Student: A tryptophan sits on a helix at this site on the target, a DUF7693 domain-containing protein from Pseudomonas.

The target sequence is MKTLTTREVYQQLRDAAMGTRPLRRVGQTSQNGLQNVDIDGWLLTLEVIENSPNRCLHCLCPDGREGSFESWLRTDPVSLLSGWEDAQIERLLGEAAESDTELQGAGRL

The starting minibinder is SLEFRREKQYYIEYAKHAIDYVKDLFDEKKARKKVQQLKKLLQQVENAENAEGLEKIYQQIQKQLLAIHKEAKANQ

Co-folded model of the target and the binder:
């Protein structure tokens, strides 16, 4: 059984930060600070602190492969984000939280 | 103004990250022309004198990145 690698999931986050893949919230942030997001069909569960991503706990890709924080022992996908990339993800999450519309696209400034 | 300078700096950073992004998507030979095109856009951002000019250049960068990403996916 092949699991998603940290790098594969990081690349989805990087694409969203660059605006080449759309990112949207799926549902609301839980009491535990968990936010599901959809990046062009890739479903991620992010741990967030005030819209800033802290860890990626799980990802399911469109082909059915999965990855989890446990399978990524020492490095989770969020830990690979540069400061600039992290700031873009935070912006995208904040924009979705302020507006519940489908008009927001990835990378809009 | 201060607002314009902050906005301009943001787009400068975006263009620089776009160049690094392209370098990571393709080998050096295939990336070279794409990087040259983005470097020209970065120079235009650096020389922009108003918000309208910045917005037009930003849209060009986005358009190129979307096309470049689509090409990278087609090669996988």
């Amino acid at each position: 059984m092949k699991t998603l690698t940290t790098r594969e999931v990081y690349q989805q986050l990087r694409d969203a930060a660059m605006g080449t893949r759309p990112l949207r919230r799926v549902g609301q942030t839980s009491q535990n600070g968990l936010q599901n997001v959809d990046i062009d069909g890739w479903l991620l569960t992010l741990e967030v602190i005030e819209n800033s991503p802290n860890r990626c706990l799980h990802c399911l890709c469109p082909d059915g492969r999965e990855g989890s924080f446990e399978s990524w022992l020492r490095t989770d996908p969020v830990s690979l984000l540069s400061g600039w990339e992290d700031a873009q993800i935070e912006r995208l999450l904040g924009e979705a939280a302020e507006s519940d519309t489908e008009l927001q696209g990835a990378g809009r400034l | 103004s201060l607002e314009f300078r902050r906005e301009k700096q943001y787009y400068i950073e975006y263009a620089k990250h776009a160049i690094d992004y392209v370098k990571d998507l393709f080998d050096e030979k295939k990336a070279r022309k794409k990087v040259q095109q983005l470097k020209k856009l970065l120079q235009q951002v650096e020389n922009a004198e108003n918000a309208e000019g910045l917005e037009k250049i930003y849209q060009q960068i986005q358009k190129q990145l979307l096309a470049i990403h689509k090409e990278a996916k087609a090669n996988q």

How do they meet?

Tutor: That tryptophan is Trp84. It and the target's Met18 lie against Tyr14 and His17 on the binder's first helix. The binder's third helix reaches target Asp15, Thr20 and Arg21. All structures and changes in binding here are predictions, not measurements. Each candidate mutates the reference, the best binder so far, and is compared with it.

Student: Is I57V/H69L predicted to favour or disfavour binding?

Tutor: It strongly disfavours it. Binder His69 hydrogen-bonds to target Asp15 and rests against Thr20 and Arg21, while Ile57 has no steady target contact. Leucine cannot make that bond, but the candidate has no reliable pose, and either mutation could be responsible.

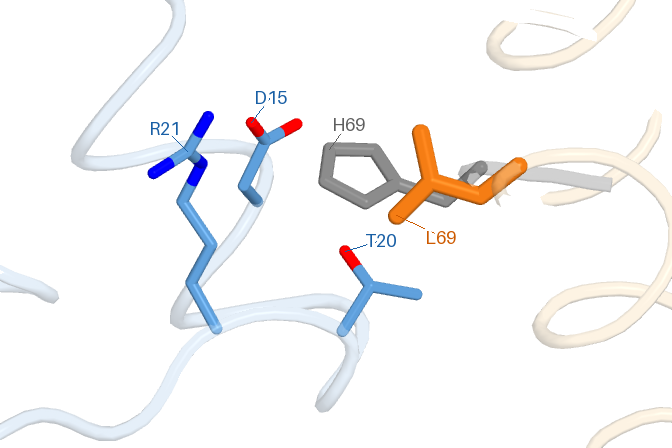
H69L near target Asp15, Thr20 and Arg21, with the old side chain gray, the new one orange and target residues blue. Dashes in these pictures mark polar contacts in a single prediction; the discussion ignores those that don't recur across predictions.

Student: True or false: Y10I/H17M/Y21Q strengthens predicted binding.

Tutor: False; it gets far weaker, with no convincing placement. Three binder rings go at once: Tyr10, hydrogen-bonded to target Gln88; His17, against target Met18 and Trp84; and Tyr21, hydrogen-bonded to target Asp15 and Thr20. The replacements probably cannot cover the same surface.

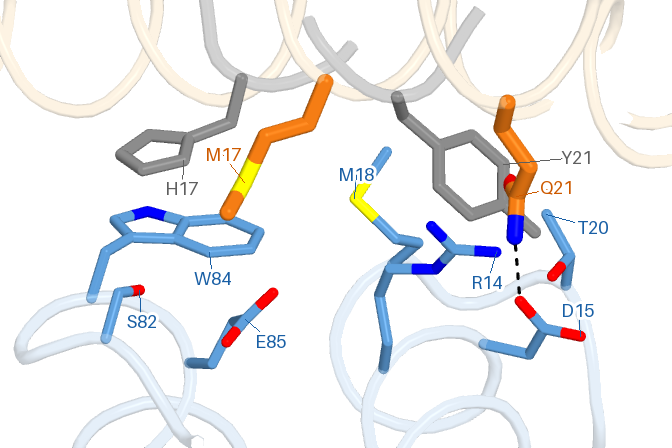
Y21Q and H17M with target Arg14, Asp15, Met18, Thr20 and Trp84.

Student: Is the L65I/L66K variant expected to bind worse?

Tutor: Yes, far worse, and its pose is uncertain. Binder Leu65 only grazes target Met18 and Thr20, while Leu66 sits against that threonine. Adding a charge and a side chain less suited to helices may unsettle this patch.

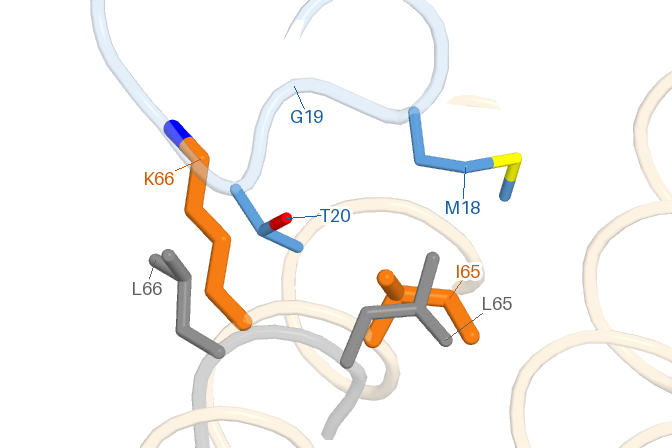
L65I and L66K beside target Met18, Gly19 and Thr20.

Student: Does Y14W/H17F/L65F favour binding or disfavour it?

Tutor: It heavily disfavours predicted binding, leaving no dependable pose. Binder Tyr14 hydrogen-bonds to the backbone of target Met18, which binder His17 and, faintly, Leu65 also touch. Three larger side chains around one methionine may crowd it, and the tyrosine hydroxyl is gone.

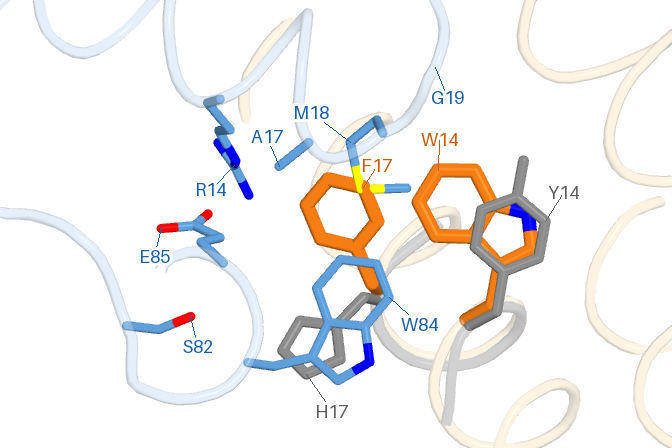
H17F and Y14W laid onto the reference pose, near target Met18, Ser82, Trp84 and Glu85.

Student: True or false: D20S/Y58F strengthens binding.

Tutor: False; computed binding gets weaker. Binder Asp20 brushes target Arg14, and binder Tyr58 leans on target Leu109. Neither replacement holds a steady contact, so lost charge attraction or lost packing could explain it.

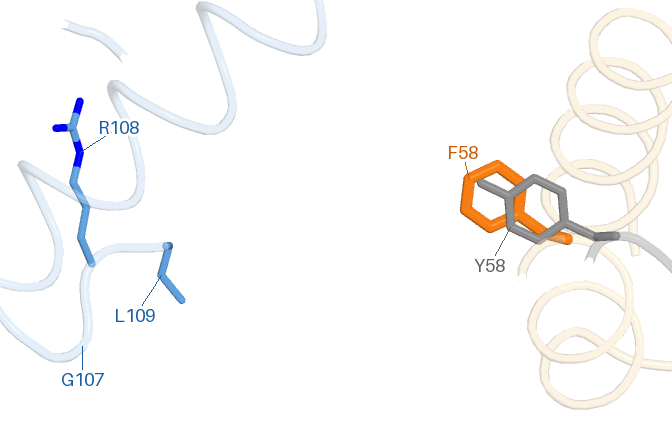
Y58F with target Gly107, Arg108 and Leu109.

Student: Is Y10F/N47Q going to bind worse?

Tutor: No, it is predicted to bind better, and it becomes the reference. Binder Tyr10 engages only target Gln88. Phe10 gives up that hydrogen bond but nestles against target Trp84, Gln88 and Arg91, with a backbone hydrogen bond to Trp84. Elsewhere, binder His17 gains a hydrogen bond to target Ser82 and contact with Glu85, and binder Lys73 forms a salt bridge with target Asp40. Losing the hydroxyl may let the ring settle more snugly. Position 47 has no steady contact, though its contribution cannot be excluded.

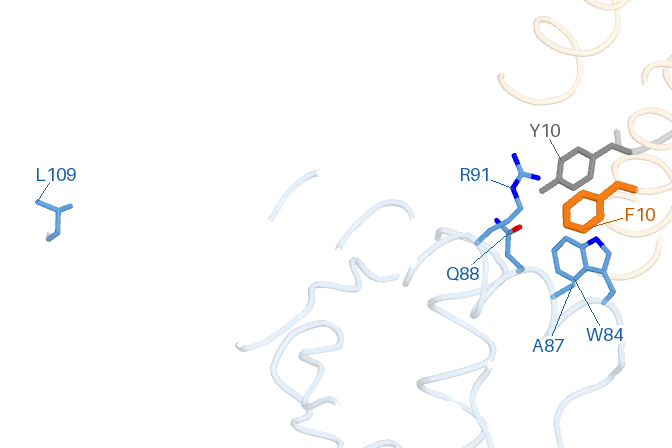
Y10F among target Trp84, Ala87, Gln88 and Arg91.

Student: How does F10S/L66N affect binding?

Tutor: It disfavours binding in the prediction. Binder Ser10 only skims target Trp84 and Leu109, and seems too small to replace the ring. Binder position 66 just grazes target Gly19 and Thr20 both before and after, so the clearer loss is at position 10.

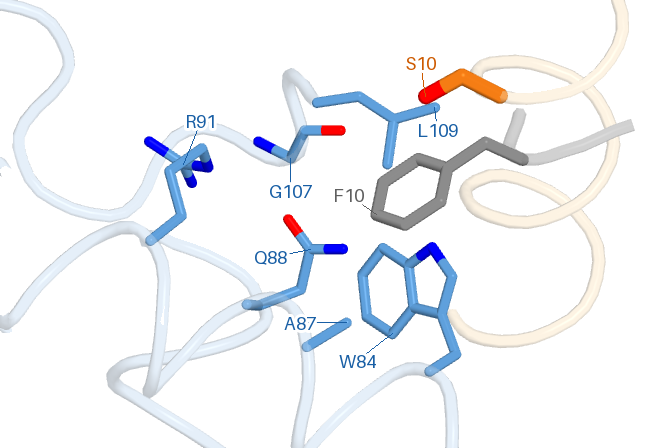
F10S with target Trp84, Gln88, Arg91 and Leu109.

Student: True or false: F10Y/L65W strengthens binding.

Tutor: False; modelled binding is much weaker, with no trustworthy pose. Binder Phe10 regains its hydroxyl, and Leu65, which in this reference lies against target Met18, becomes much bulkier. Tryptophan may not fit there, but the two effects cannot be separated.

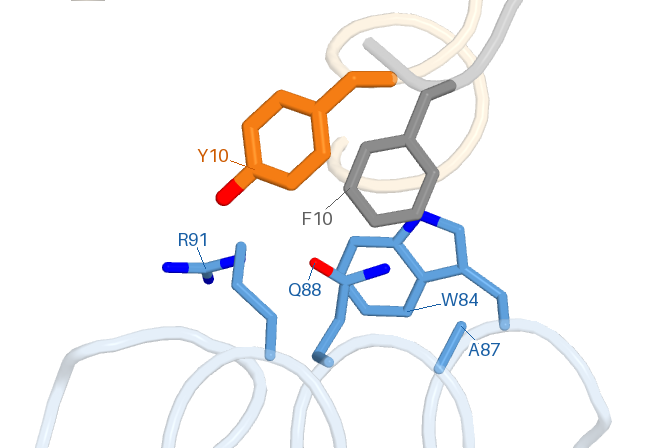
F10Y beside target Trp84, Ala87, Gln88 and Arg91.

Student: Should we expect F10T/Y21N to bind worse?

Tutor: Yes, far worse, and it cannot be placed reliably. Besides Phe10, the binder loses Tyr21, which spans target Arg14, Asp15, Met18 and Thr20 and hydrogen-bonds to the aspartate and threonine. Asparagine can form hydrogen bonds too, but probably lacks the reach.

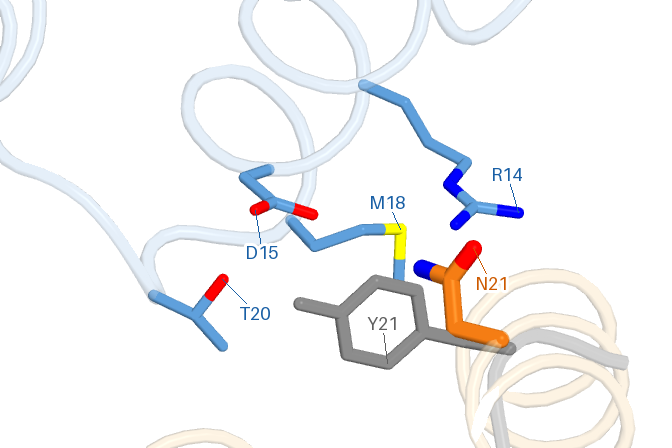
Y21N laid onto the reference pose, with target Arg14, Asp15, Met18 and Thr20.

Student: Comment on whether F10Y/Y14F favours binding.

Tutor: It is predicted to disfavour it. In effect, a hydroxyl moves between two binder rings. Tyr10 hydrogen-bonds to target Gln88 but loses the packing of Phe10, while Phe14 stays against target Met18 and Trp84 without the backbone bond. Binder Glu13 also loses target Trp84, and binder His17 loses target Ser82 and Glu85. A hydroxyl's value seems to depend on where it sits.

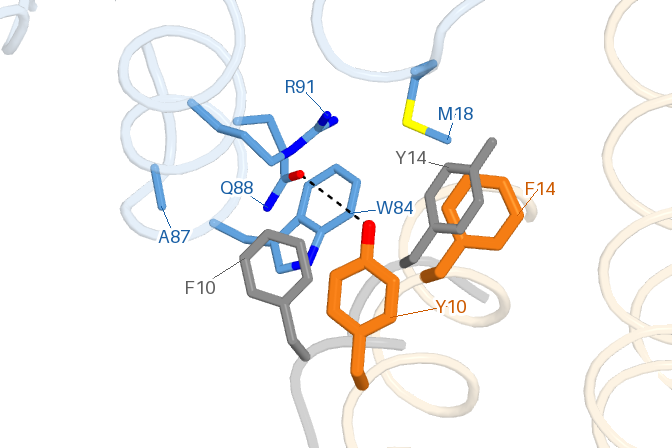
F10Y and Y14F near target Met18, Trp84, Gln88 and Arg91.

Student: True or false: Y14V/D24A strengthens binding.

Tutor: False; predicted binding falls sharply, and no clear pose emerges. Valine lacks the ring and hydroxyl that binder Tyr14 offers target Met18, and alanine cannot keep the salt bridge from binder Asp24 to target Arg14. Both losses may matter.

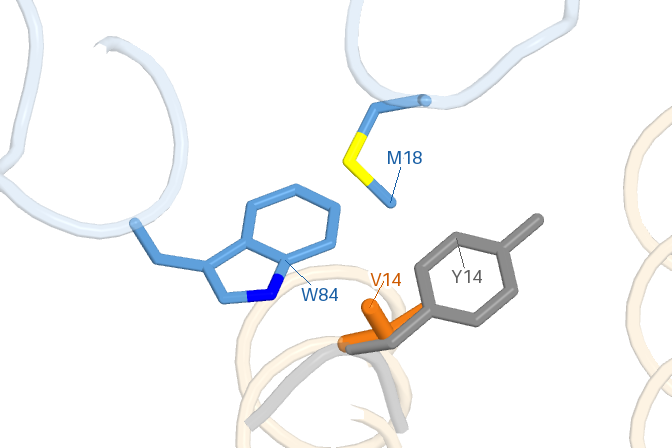
Y14V laid onto the reference pose, beside target Met18 and Trp84.

Student: Will the K34P/N50T/Q62L variant bind worse?

Tutor: No, better by prediction, and all three mutations enter the reference. None of the old residues touches the target steadily, and of the new ones only Leu62 does, settling against target Gly19. Glycine leaves its backbone accessible to a nonpolar side chain, which makes Q62L a plausible but unproven source of the gain.

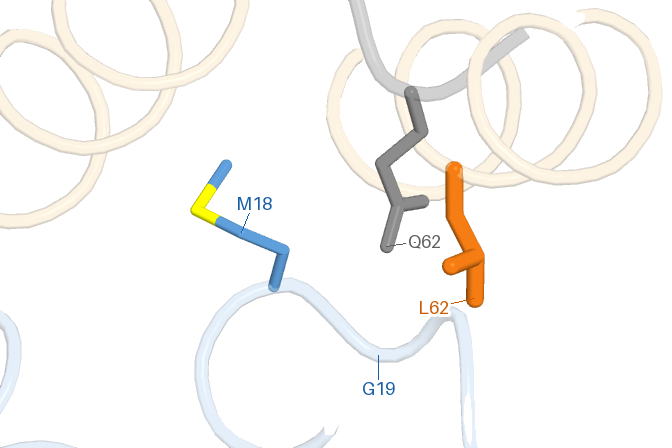
Q62L next to target Met18 and Gly19.

Student: Is F10L/K70Y/K73D favourable or unfavourable?

Tutor: Unfavourable for computed binding. Binder Lys73 sits near the like charge of target Arg21, and Asp73 turns that into a salt bridge. Position 70 has no steady contact either way. But binder Leu10 loses the Phe10 contacts and merely brushes target Leu109, against which binder Tyr11, Tyr14 and Tyr58 now gather. Binder Glu13, His17 and Leu65 lose links to target Trp84, Ser82 and Met18, respectively. One improved charge pair apparently cannot offset that rearrangement.

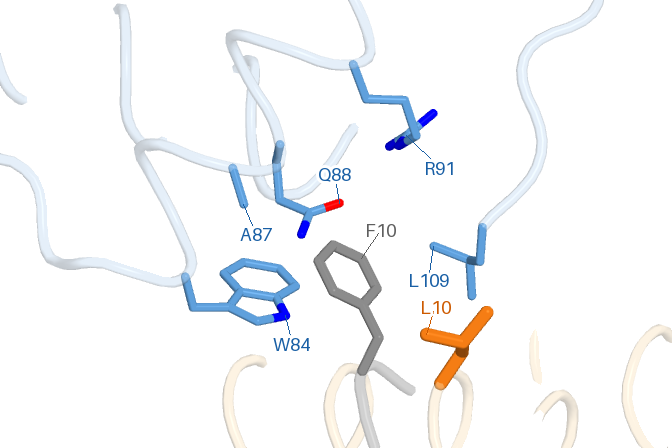
F10L with target Trp84, Gln88, Arg91 and Leu109.

Student: True or false: F10Y/D24N strengthens binding.

Tutor: False; it is predicted to be far weaker. Binder Tyr10 still meets target Trp84 and hydrogen-bonds to Gln88, but loses Arg91 and the backbone bond. Binder Asn24 hardly reaches target Arg14. Since asparagine resembles aspartate in size, the lost charge may matter, although D24N is not tested alone.

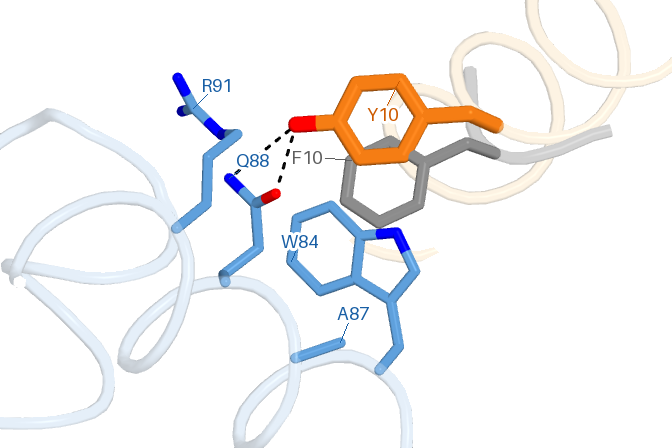
F10Y among target Trp84, Ala87, Gln88 and Arg91.

Student: Is Q59K/A67P going to bind worse?

Tutor: No, it is expected to bind better, and it becomes the reference. Both positions lie in the binder's third helix, without steady target contact before or after. The contacts do not explain this gain, and proline usually strains a helix, so it makes a poor general rule.

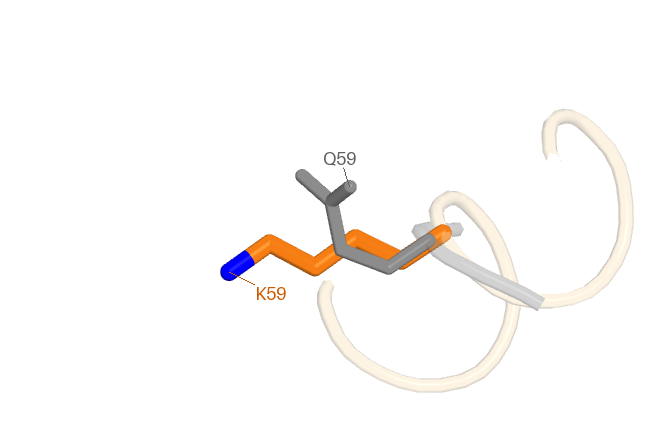
Q59K, with no target residue close enough to be drawn.

Student: Does F10Y/G53D/H69L favour or disfavour binding?

Tutor: It disfavours modelled binding. Binder Tyr10 again trades target Arg91 and the backbone bond to Trp84 for a hydrogen bond to Gln88. Binder Leu69 lies against target Asp15, Thr20 and Arg21 but lacks histidine's bond to Asp15, and position 53 still has no steady contact. Binder Leu62 and Leu65 gain contact with target Thr20, and binder Lys73 pairs with target Asp15, apparently without making up the difference.

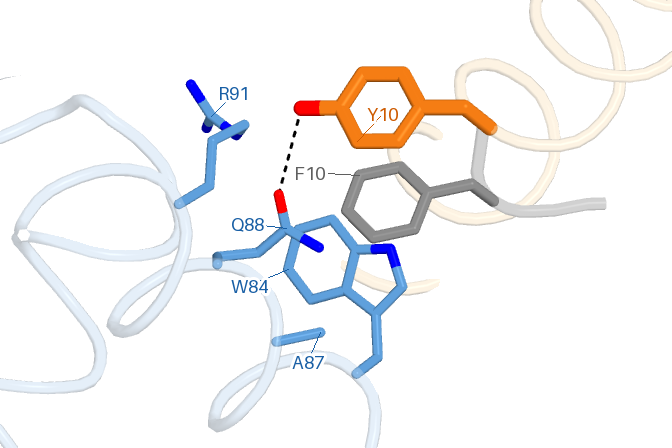
F10Y near target Trp84, Ala87, Gln88 and Arg91.

Student: Which design is best overall?

Tutor: The one carrying Y10F/K34P/N47Q/N50T/Q59K/Q62L/A67P. It is predicted to bind far better than the start, and its interface is modelled with confidence.

Its sequence is SLEFRREKQFYIEYAKHAIDYVKDLFDEKKARKPVQQLKKLLQQVEQAETAEGLEKIYKQILKQLLPIHKEAKANQ

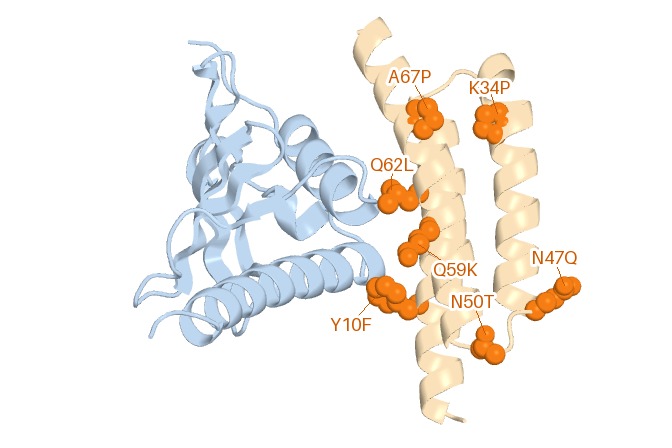
The whole final complex, with the target pale blue, the binder pale orange and side chains that differ from the start as orange spheres.

Student: So what does this target want from a binder?

Tutor: The predictions favour a row of rings on the binder's first helix. Phe10 covers target Trp84, Gln88 and Arg91. Tyr14 and His17 lie on target Met18 and Trp84, hydrogen-bonding to the Met18 backbone and Ser82, respectively. Further along the binder, Tyr21 supplies a long reach and a hydroxyl for target Asp15 and Thr20, and Asp24 a negative charge for target Arg14.

On the third helix, they favour nonpolar Leu62 and Leu66 against the target's Gly19 and Thr20 loop, and His69 as a hydrogen-bond partner for target Asp15. Binder Lys73 is a compromise, paired with target Asp40 but close to Arg21.

They argue against shrinking the rings, restoring the hydroxyl at binder position 10, removing it at 14, neutralising 24, placing a bulky aromatic at 65, making 66 polar or putting leucine at 69. Because every candidate combines mutations, each of these preferences is an inference.